The target was gp17, the tail completion protein of Bacillus phage SPP1. Its site combined a helical stretch with the loop that follows it, and the binder was a nanobody of 121 residues.

Target sequence: MTWKLASRALQKATVENLESYQPLMEMVNQVTESPGKDDPYPYVVIGDQSSTPFETKSSFGENITMDFHVWGGTTRAEAQDISSRVLEALTYKPLMFEGFTFVAKKLVLAQVITDTDGVTKHGIIKVRFTINNN

Starting binder sequence: QVQLVESGGGVVQPGRSLRLSCAASGFTVSIVNVGWYRQAPGKQRELVARILGSSGSINYADSVKGRFTISRDNSKNTMYLQMNSLKPEDTAVYYCAAKISEGDRAGRNHWGQGTQVTVSS

The two are predicted to dock like this:
């Protein structure tokens, strides 16, 4: 079996789902991996990925946990609404993978916390994707 | 190389019109998210109008709906903002932006240099 990591293909697929979902994009200025100093709130940041491999007798696969961060707004309700739209965007249509078979996705964590400035609300979403890399 | 060059800003009286242009190079405006943002002194840069590359859908800020129109000319690879019925509160530096998604990762906003629009009597 050939080992191929799916992390880049997964990021491409998730970004495509996020950016194609009108209800999310109407609430945020961008989906980005690397916001700049001048980028206005609110936005969604594609965060870290962590992968743990698994193997079956005939295949190689990965469990990839991917972080999504909602930044912006001064109200918990706004951060919660944007976080809900992120989850909808990830689920309203199939993720389009090239060269990999999608098996499952599972919500690991969704929470809204107040940032260290005591004002800014920060949504944190972690989703685990199970992928067969054949 | 991605480049965005704004033009068309100036000083105008309330009620008048301006047309901003954004010439793009290094990418095609019809297949990426493109838009106009503005920043008034002491304020955060805010979205004015945007065309989503994935769907072609257009979003406007509530404060400009019915007065501003975003468009693009694919043959010139140029995006426009037609600003009608200008008000003093539209005074800002206007930036064009493009979000280019490359391959296996999220893209980033690329910004132009900005063009000043001043609406005053």
């Amino acid at each position: 079996m050939t080992w191929k990591l799916a992390s880049r293909a997964l990021q491409k697929a998730t970004v495509e789902n996020l950016e194609s979902y009108q209800p999310l994009m109407e609430m945020v200025n961008q989906v980005t991996e690397s916001p700049g100093k001048d980028d206005p709130y609110p936005y969604v940041v594609i965060g870290d990925q962590s992968s743990t491999p698994f193997e079956t007798k005939s295949s190689f696969g990965e469990n990839i946990t991917m972080d999504f961060h909602v930044w912006g707004g001064t109200t918990r309700a706004e951060a919660q609404d944007i976080s809900s739209r992120v989850l909808e965007a990830l689920t309203y249509k199939p993720l389009m993978f090239e060269g990999f078979t999608f098996v499952a996705k599972k919500l690991v964590l969704a929470q809204v916390i107040t940032d260290t400035d005591g004002v800014t609300k920060h949504g944190i979403i972690k989703v685990r994707f199970t992928i067969n890399n054949n | 190389q991605v480049q965005l060059v704004e033009s068309g800003g100036g000083v105008v009286q309330p009620g008048r019109s301006l047309r901003l242009s954004c010439a793009a190079s290094g990418f095609t405006v019809s297949i990426v998210n493109v838009g106009w943002y503005r920043q008034a002194p002491g304020k955060q840069r805010e979205l004015v109008a945007r065309i989503l590359g994935s769907s072609g859908s257009i979003n406007y800020a509530d404060s400009v709906k019915g007065r501003f129109t975003i468009s693009r000319d694919n043959s010139k690879n140029t995006m426009y903002l037609q600003m009608n019925s200008l008000k003093p509160e539209d005074t800002a530096v206007y930036y064009c932006a493009a979000k280019i998604s490359e391959g296996d990762r999220a893209g980033r906003n690329h910004w132009g240099q900005g063009t000043q629009v001043t609406v005053s009597s």

Positions were numbered sequentially along each chain, not by an antibody scheme. All structures and outcomes were computed, and none came from an experiment.

In the starting model, the binder's CDR2 loop lay against the target between E19 and N29, its CDR3 loop reached target R8, E19 and Q30 to E33, and framework residues gathered around target P40. Each candidate was made from the best design so far, called the baseline, and compared with it.

The first candidate changed N to L at position 109 in CDR3, which was predicted to make a far tighter binder. The asparagine had rested against target Q30. Leucine kept that contact and added a hydrogen bond from its own backbone to Q30, while binder Y37 and R50 lost bonds to the backbone of target N29. A nonpolar side chain may have seated the loop better against Q30. This candidate became the baseline.

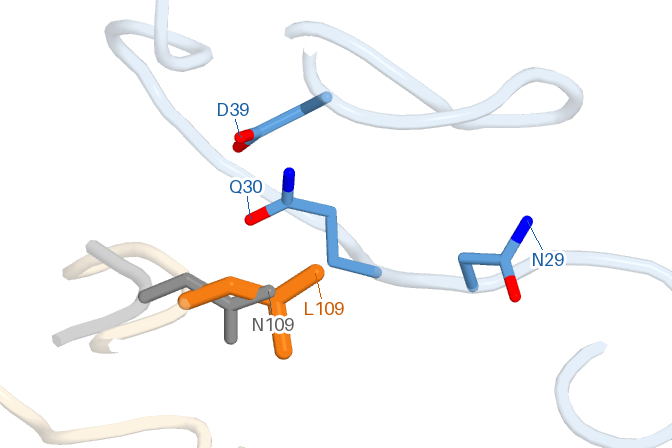
N to L at position 109, with the old side chain gray, the new one orange, and target N29, Q30 and D39 blue. The close-ups each come from a single predicted structure, whose polar contacts are dashed; the text goes by what most predictions agree on, which may be fewer bonds.

After S to L at position 55 in CDR2 and K to I at position 99 in CDR3, predicted affinity turned out far lower. Binder S55 had only grazed target Q22, but K99 had formed a salt bridge with target E19 and a hydrogen bond to the backbone of V31. Isoleucine's side chain can form neither, a plausible cause, although the edits came together and the complex could not be modelled reliably.

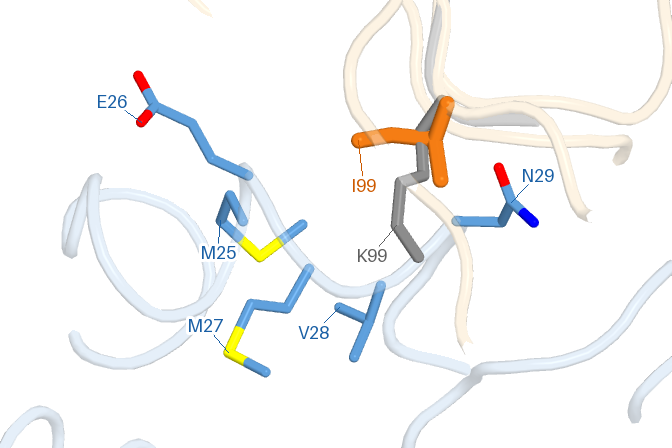
K to I at position 99, with the old binder laid onto the new pose near target M25 to N29.

A lone edit, K to T at position 99, seemed to diminish affinity in the model. The short threonine only brushed target N29, giving up lysine's contacts with E19, Q30, V31 and T32. New contacts between CDR2 and target E26 did not compensate, suggesting that lysine's reach and charge mattered.

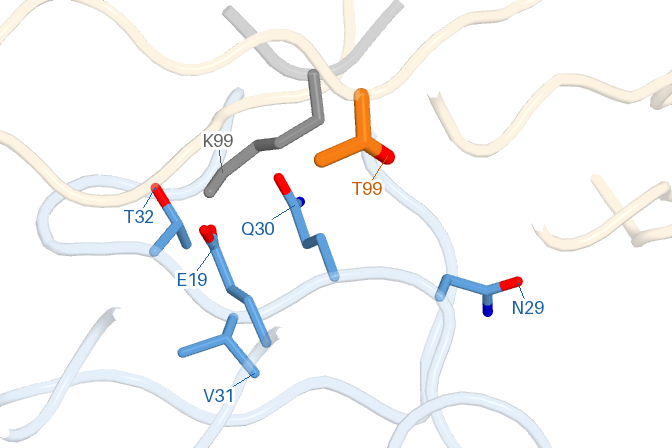
K to T at position 99, beside target E19 and N29 to T32.

The candidate combining R to Y at position 108 with L to N at position 109, both in CDR3, was expected to bind far more weakly. Binder R108 had lightly touched the target loop. Tyrosine took over the packing and backbone bond at target Q30, while N109 held no steady contact. Undoing the earlier leucine edit probably contributed, but the two effects were not separated.

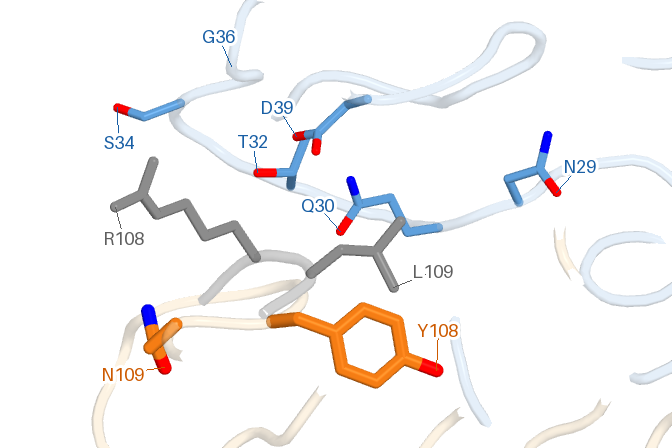
R to Y at position 108 and L to N at position 109, near target N29, Q30, T32, S34, G36 and D39.

Changing R to Y at position 105 in CDR3 was computed to be neutral for binding. Arginine had skimmed target Q11 and E33, whereas tyrosine lay against R8 and K12. Meanwhile binder D104 lost its salt bridge to target R8, so gain and loss may have cancelled. The edit was not kept.

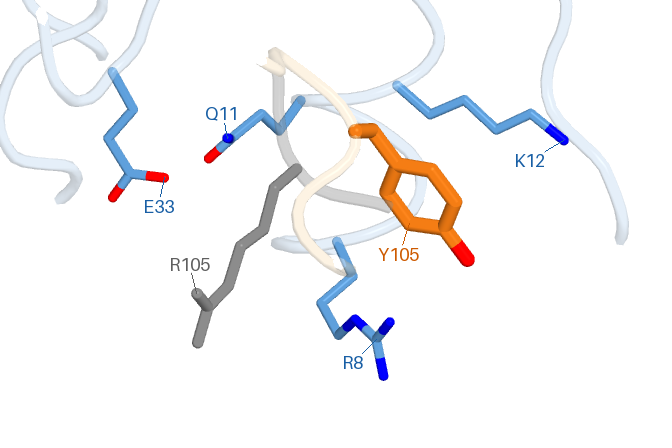
R to Y at position 105, with target R8, Q11, K12 and E33.

For R to L at position 108, the computed verdict was strongly destabilizing for binding. No dependable pose emerged. Arginine's faint contacts with target Q30, T32, S34 and G36 did not explain so large a loss, but this single edit showed that the position was sensitive in its own right.

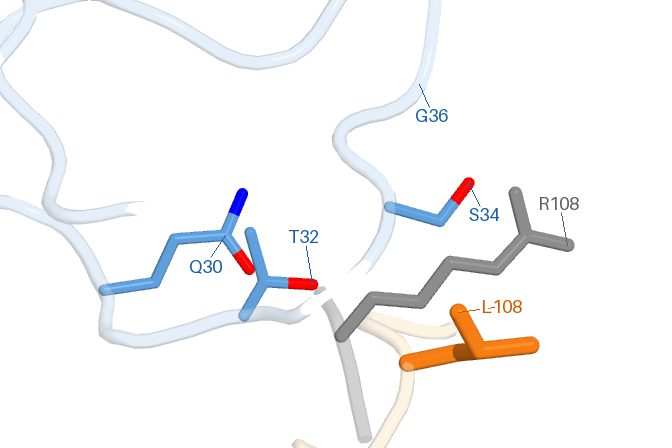
R to L at position 108, near target Q30, T32, S34 and G36.

Together, S to Y at position 54 in CDR2 and D to Y at position 104 in CDR3 made the modelled binder neither tighter nor looser. Binder S54 had packed against target S20, which Y54 only grazed. Binder Y104 traded the salt bridge with target R8 for packing against R8, A9 and K12, and its backbone bonded to Q11. The baseline stood.

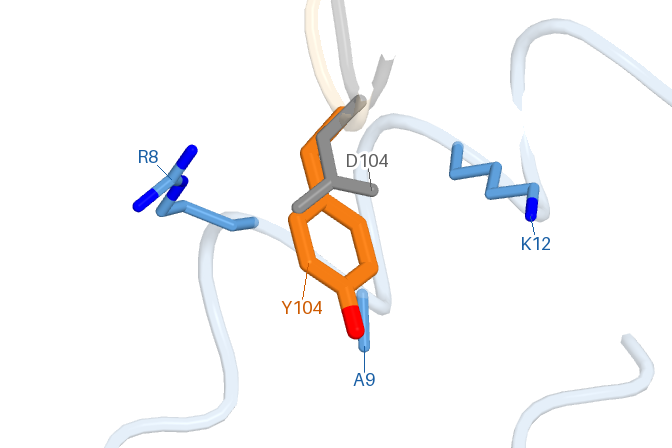
D to Y at position 104, with target R8, A9 and K12.

Following L to Q at position 109, predicted affinity was lower. Glutamine preserved the backbone hydrogen bond to target Q30 but lost the packing, and binder S57 lost its bond to target Q22. Leucine's advantage therefore seemed to involve its nonpolar side chain as well as the backbone bond.

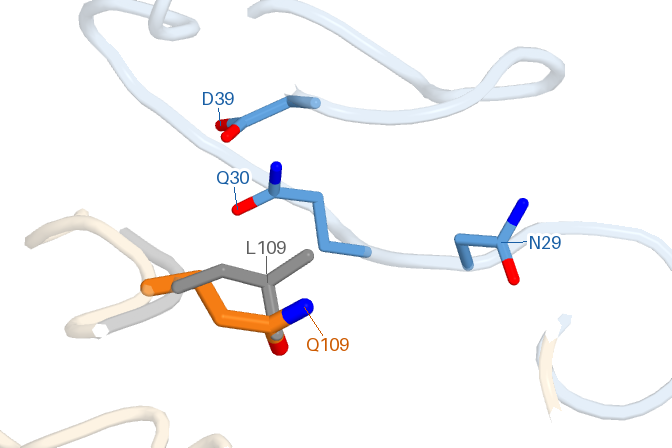
L to Q at position 109, beside target N29, Q30 and D39.

Pairing R to Q at position 50 in CDR2 with D to Y at position 104 seemed to enhance predicted affinity slightly. Binder Q50 gave up arginine's hydrogen bonds to the backbone of target M25 and V28, while binder N33 in CDR1 gained one to the backbone of target E19. Tyrosine again lay against target R8, A9 and K12, where the hydrocarbon stems of arginine and lysine can support a ring. Neither edit was tested alone, and both entered the baseline.

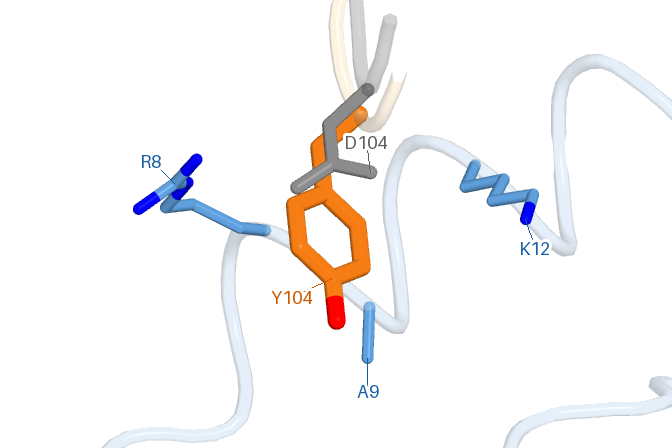
D to Y at position 104, beside target R8, A9 and K12.

The candidate with R to S at position 105 was predicted to bind more strongly. Arginine had scarcely touched target Q11 and E33, serine scarcely touched R8 and Q11, and binder A106 lost a backbone bond to target E33. These contacts did not explain the gain. Removing a large positive side chain near target R8 and K12 may have helped. Serine was carried forward.

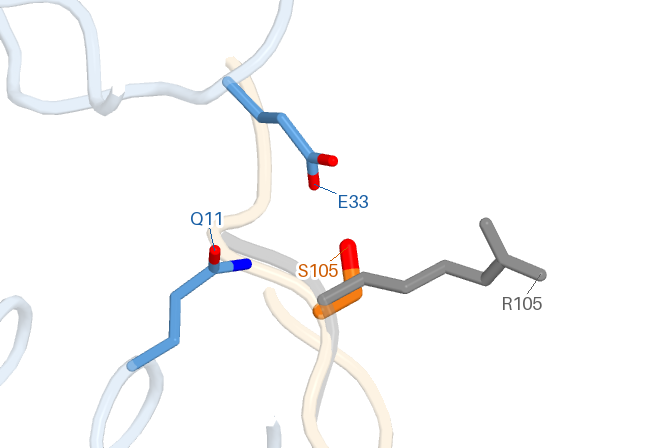
R to S at position 105, with target Q11 and E33.

The combination of N to F at position 59 in CDR2 and A to N at position 106 in CDR3 was unfavorable for modelled binding. Phenylalanine packed against target S20 and Q22 but could not keep asparagine's hydrogen bond to Q22. Binder N106 only skimmed target T32 and E33, where alanine had fitted closely. The whole pose shifted, and neither edit could be blamed alone.

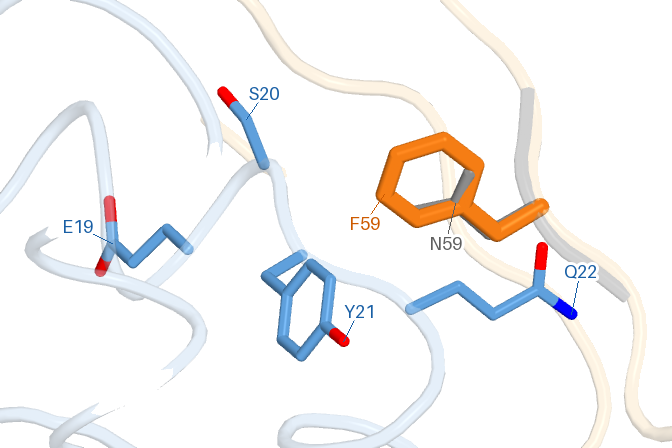
N to F at position 59, with the old binder laid onto the new pose near target E19, S20, Y21 and Q22.

For S to R at position 54 with L to H at position 109, the prediction was a large destabilization of binding. The old residues had rested against target S20 and Q30, respectively, and the new complex could not be placed with confidence. The result fitted a preference for leucine at 109, although the arginine may also have contributed.

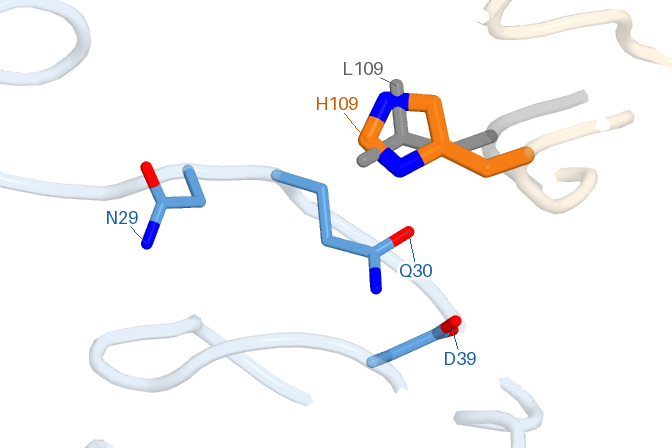
L to H at position 109, near target N29, Q30 and D39.

Changing Y to F at position 104 left the predicted binding about as tight as before. Phenylalanine covered the same target residues, R8, A9 and K12, which suggested that the hydroxyl group was dispensable. The baseline retained tyrosine.

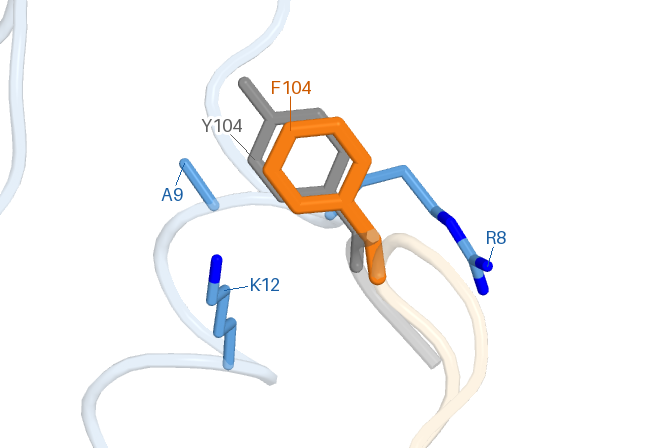
Y to F at position 104, with target R8, A9 and K12.

After R to Y at position 108, now made alone, computed affinity turned out far lower. In this baseline, arginine lay along target S34, P35 and G36 and hydrogen bonded to the backbone of S34. The tyrosine candidate yielded no reliable pose. A rigid ring may have been unable to follow the loop as a long, flexible side chain could.

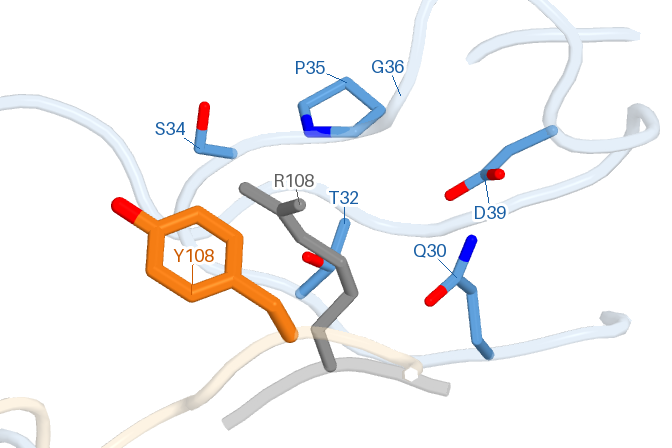
R to Y at position 108, near target Q30, T32, S34, P35, G36 and D39.

The edit R to Q at position 108 appeared to diminish modelled affinity greatly. Glutamine only brushed target Q30, T32 and S34, losing arginine's hydrogen bond and packing. Since aliphatic, aromatic and neutral polar replacements had all fared badly, the position probably depended on arginine's length and charged tip.

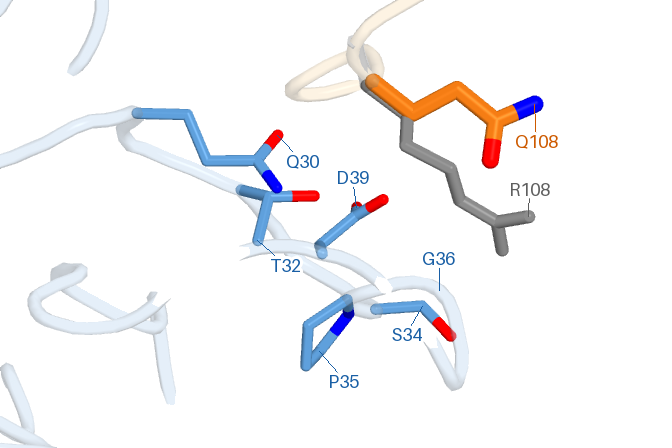
R to Q at position 108, near target Q30, T32, S34, P35, G36 and D39.

The candidate with Y to G at position 104 was expected to bind slightly more weakly. Glycine hardly reached target R8 and lost the packing against A9 and K12, while binder S105 gained a hydrogen bond to target Q11. The ring's net contribution thus appeared modest.

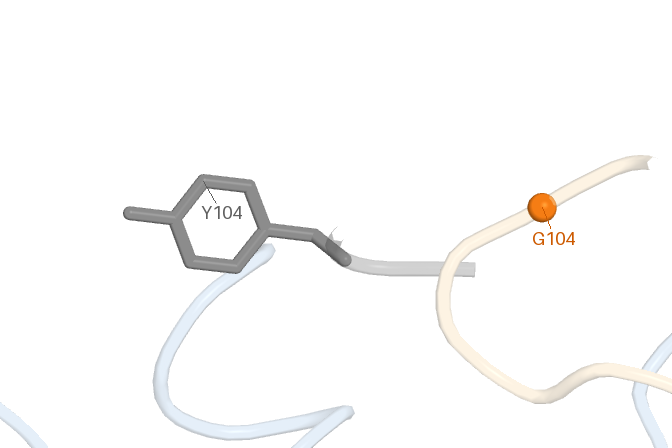
Y to G at position 104, with the old binder laid onto the new pose.

The best design overall carried R to Q at position 50, D to Y at position 104, R to S at position 105 and N to L at position 109. Its interface was modelled with confidence, and it was predicted to bind far better than the start.

Final binder sequence: QVQLVESGGGVVQPGRSLRLSCAASGFTVSIVNVGWYRQAPGKQRELVAQILGSSGSINYADSVKGRFTISRDNSKNTMYLQMNSLKPEDTAVYYCAAKISEGYSAGRLHWGQGTQVTVSS

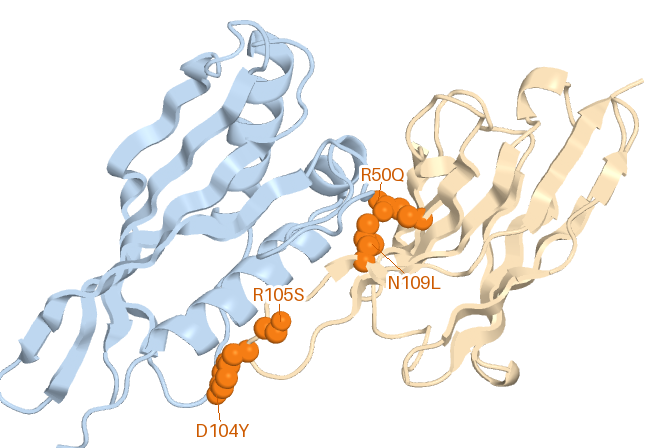
The final complex, with the target pale blue, the binder pale orange, and side chains that differ from the start as orange spheres.

Against this target, the predictions favored a CDR3 with leucine at 109 against target Q30, arginine at 108 along target S34 to G36, and lysine at 99 paired with target E19. They also preferred serine to arginine at 105 and, mildly, an aromatic ring at 104 against target R8, A9 and K12. Binder Y37, Q44, R45 and W111 surrounded target P40, though no edit tested them. Binder N59, bonded to target Q22, and the small A106 were favored over their joint replacement. The edits to avoid were polar substitutes for leucine at 109 and the loss of the long, positive side chains at 99 and 108.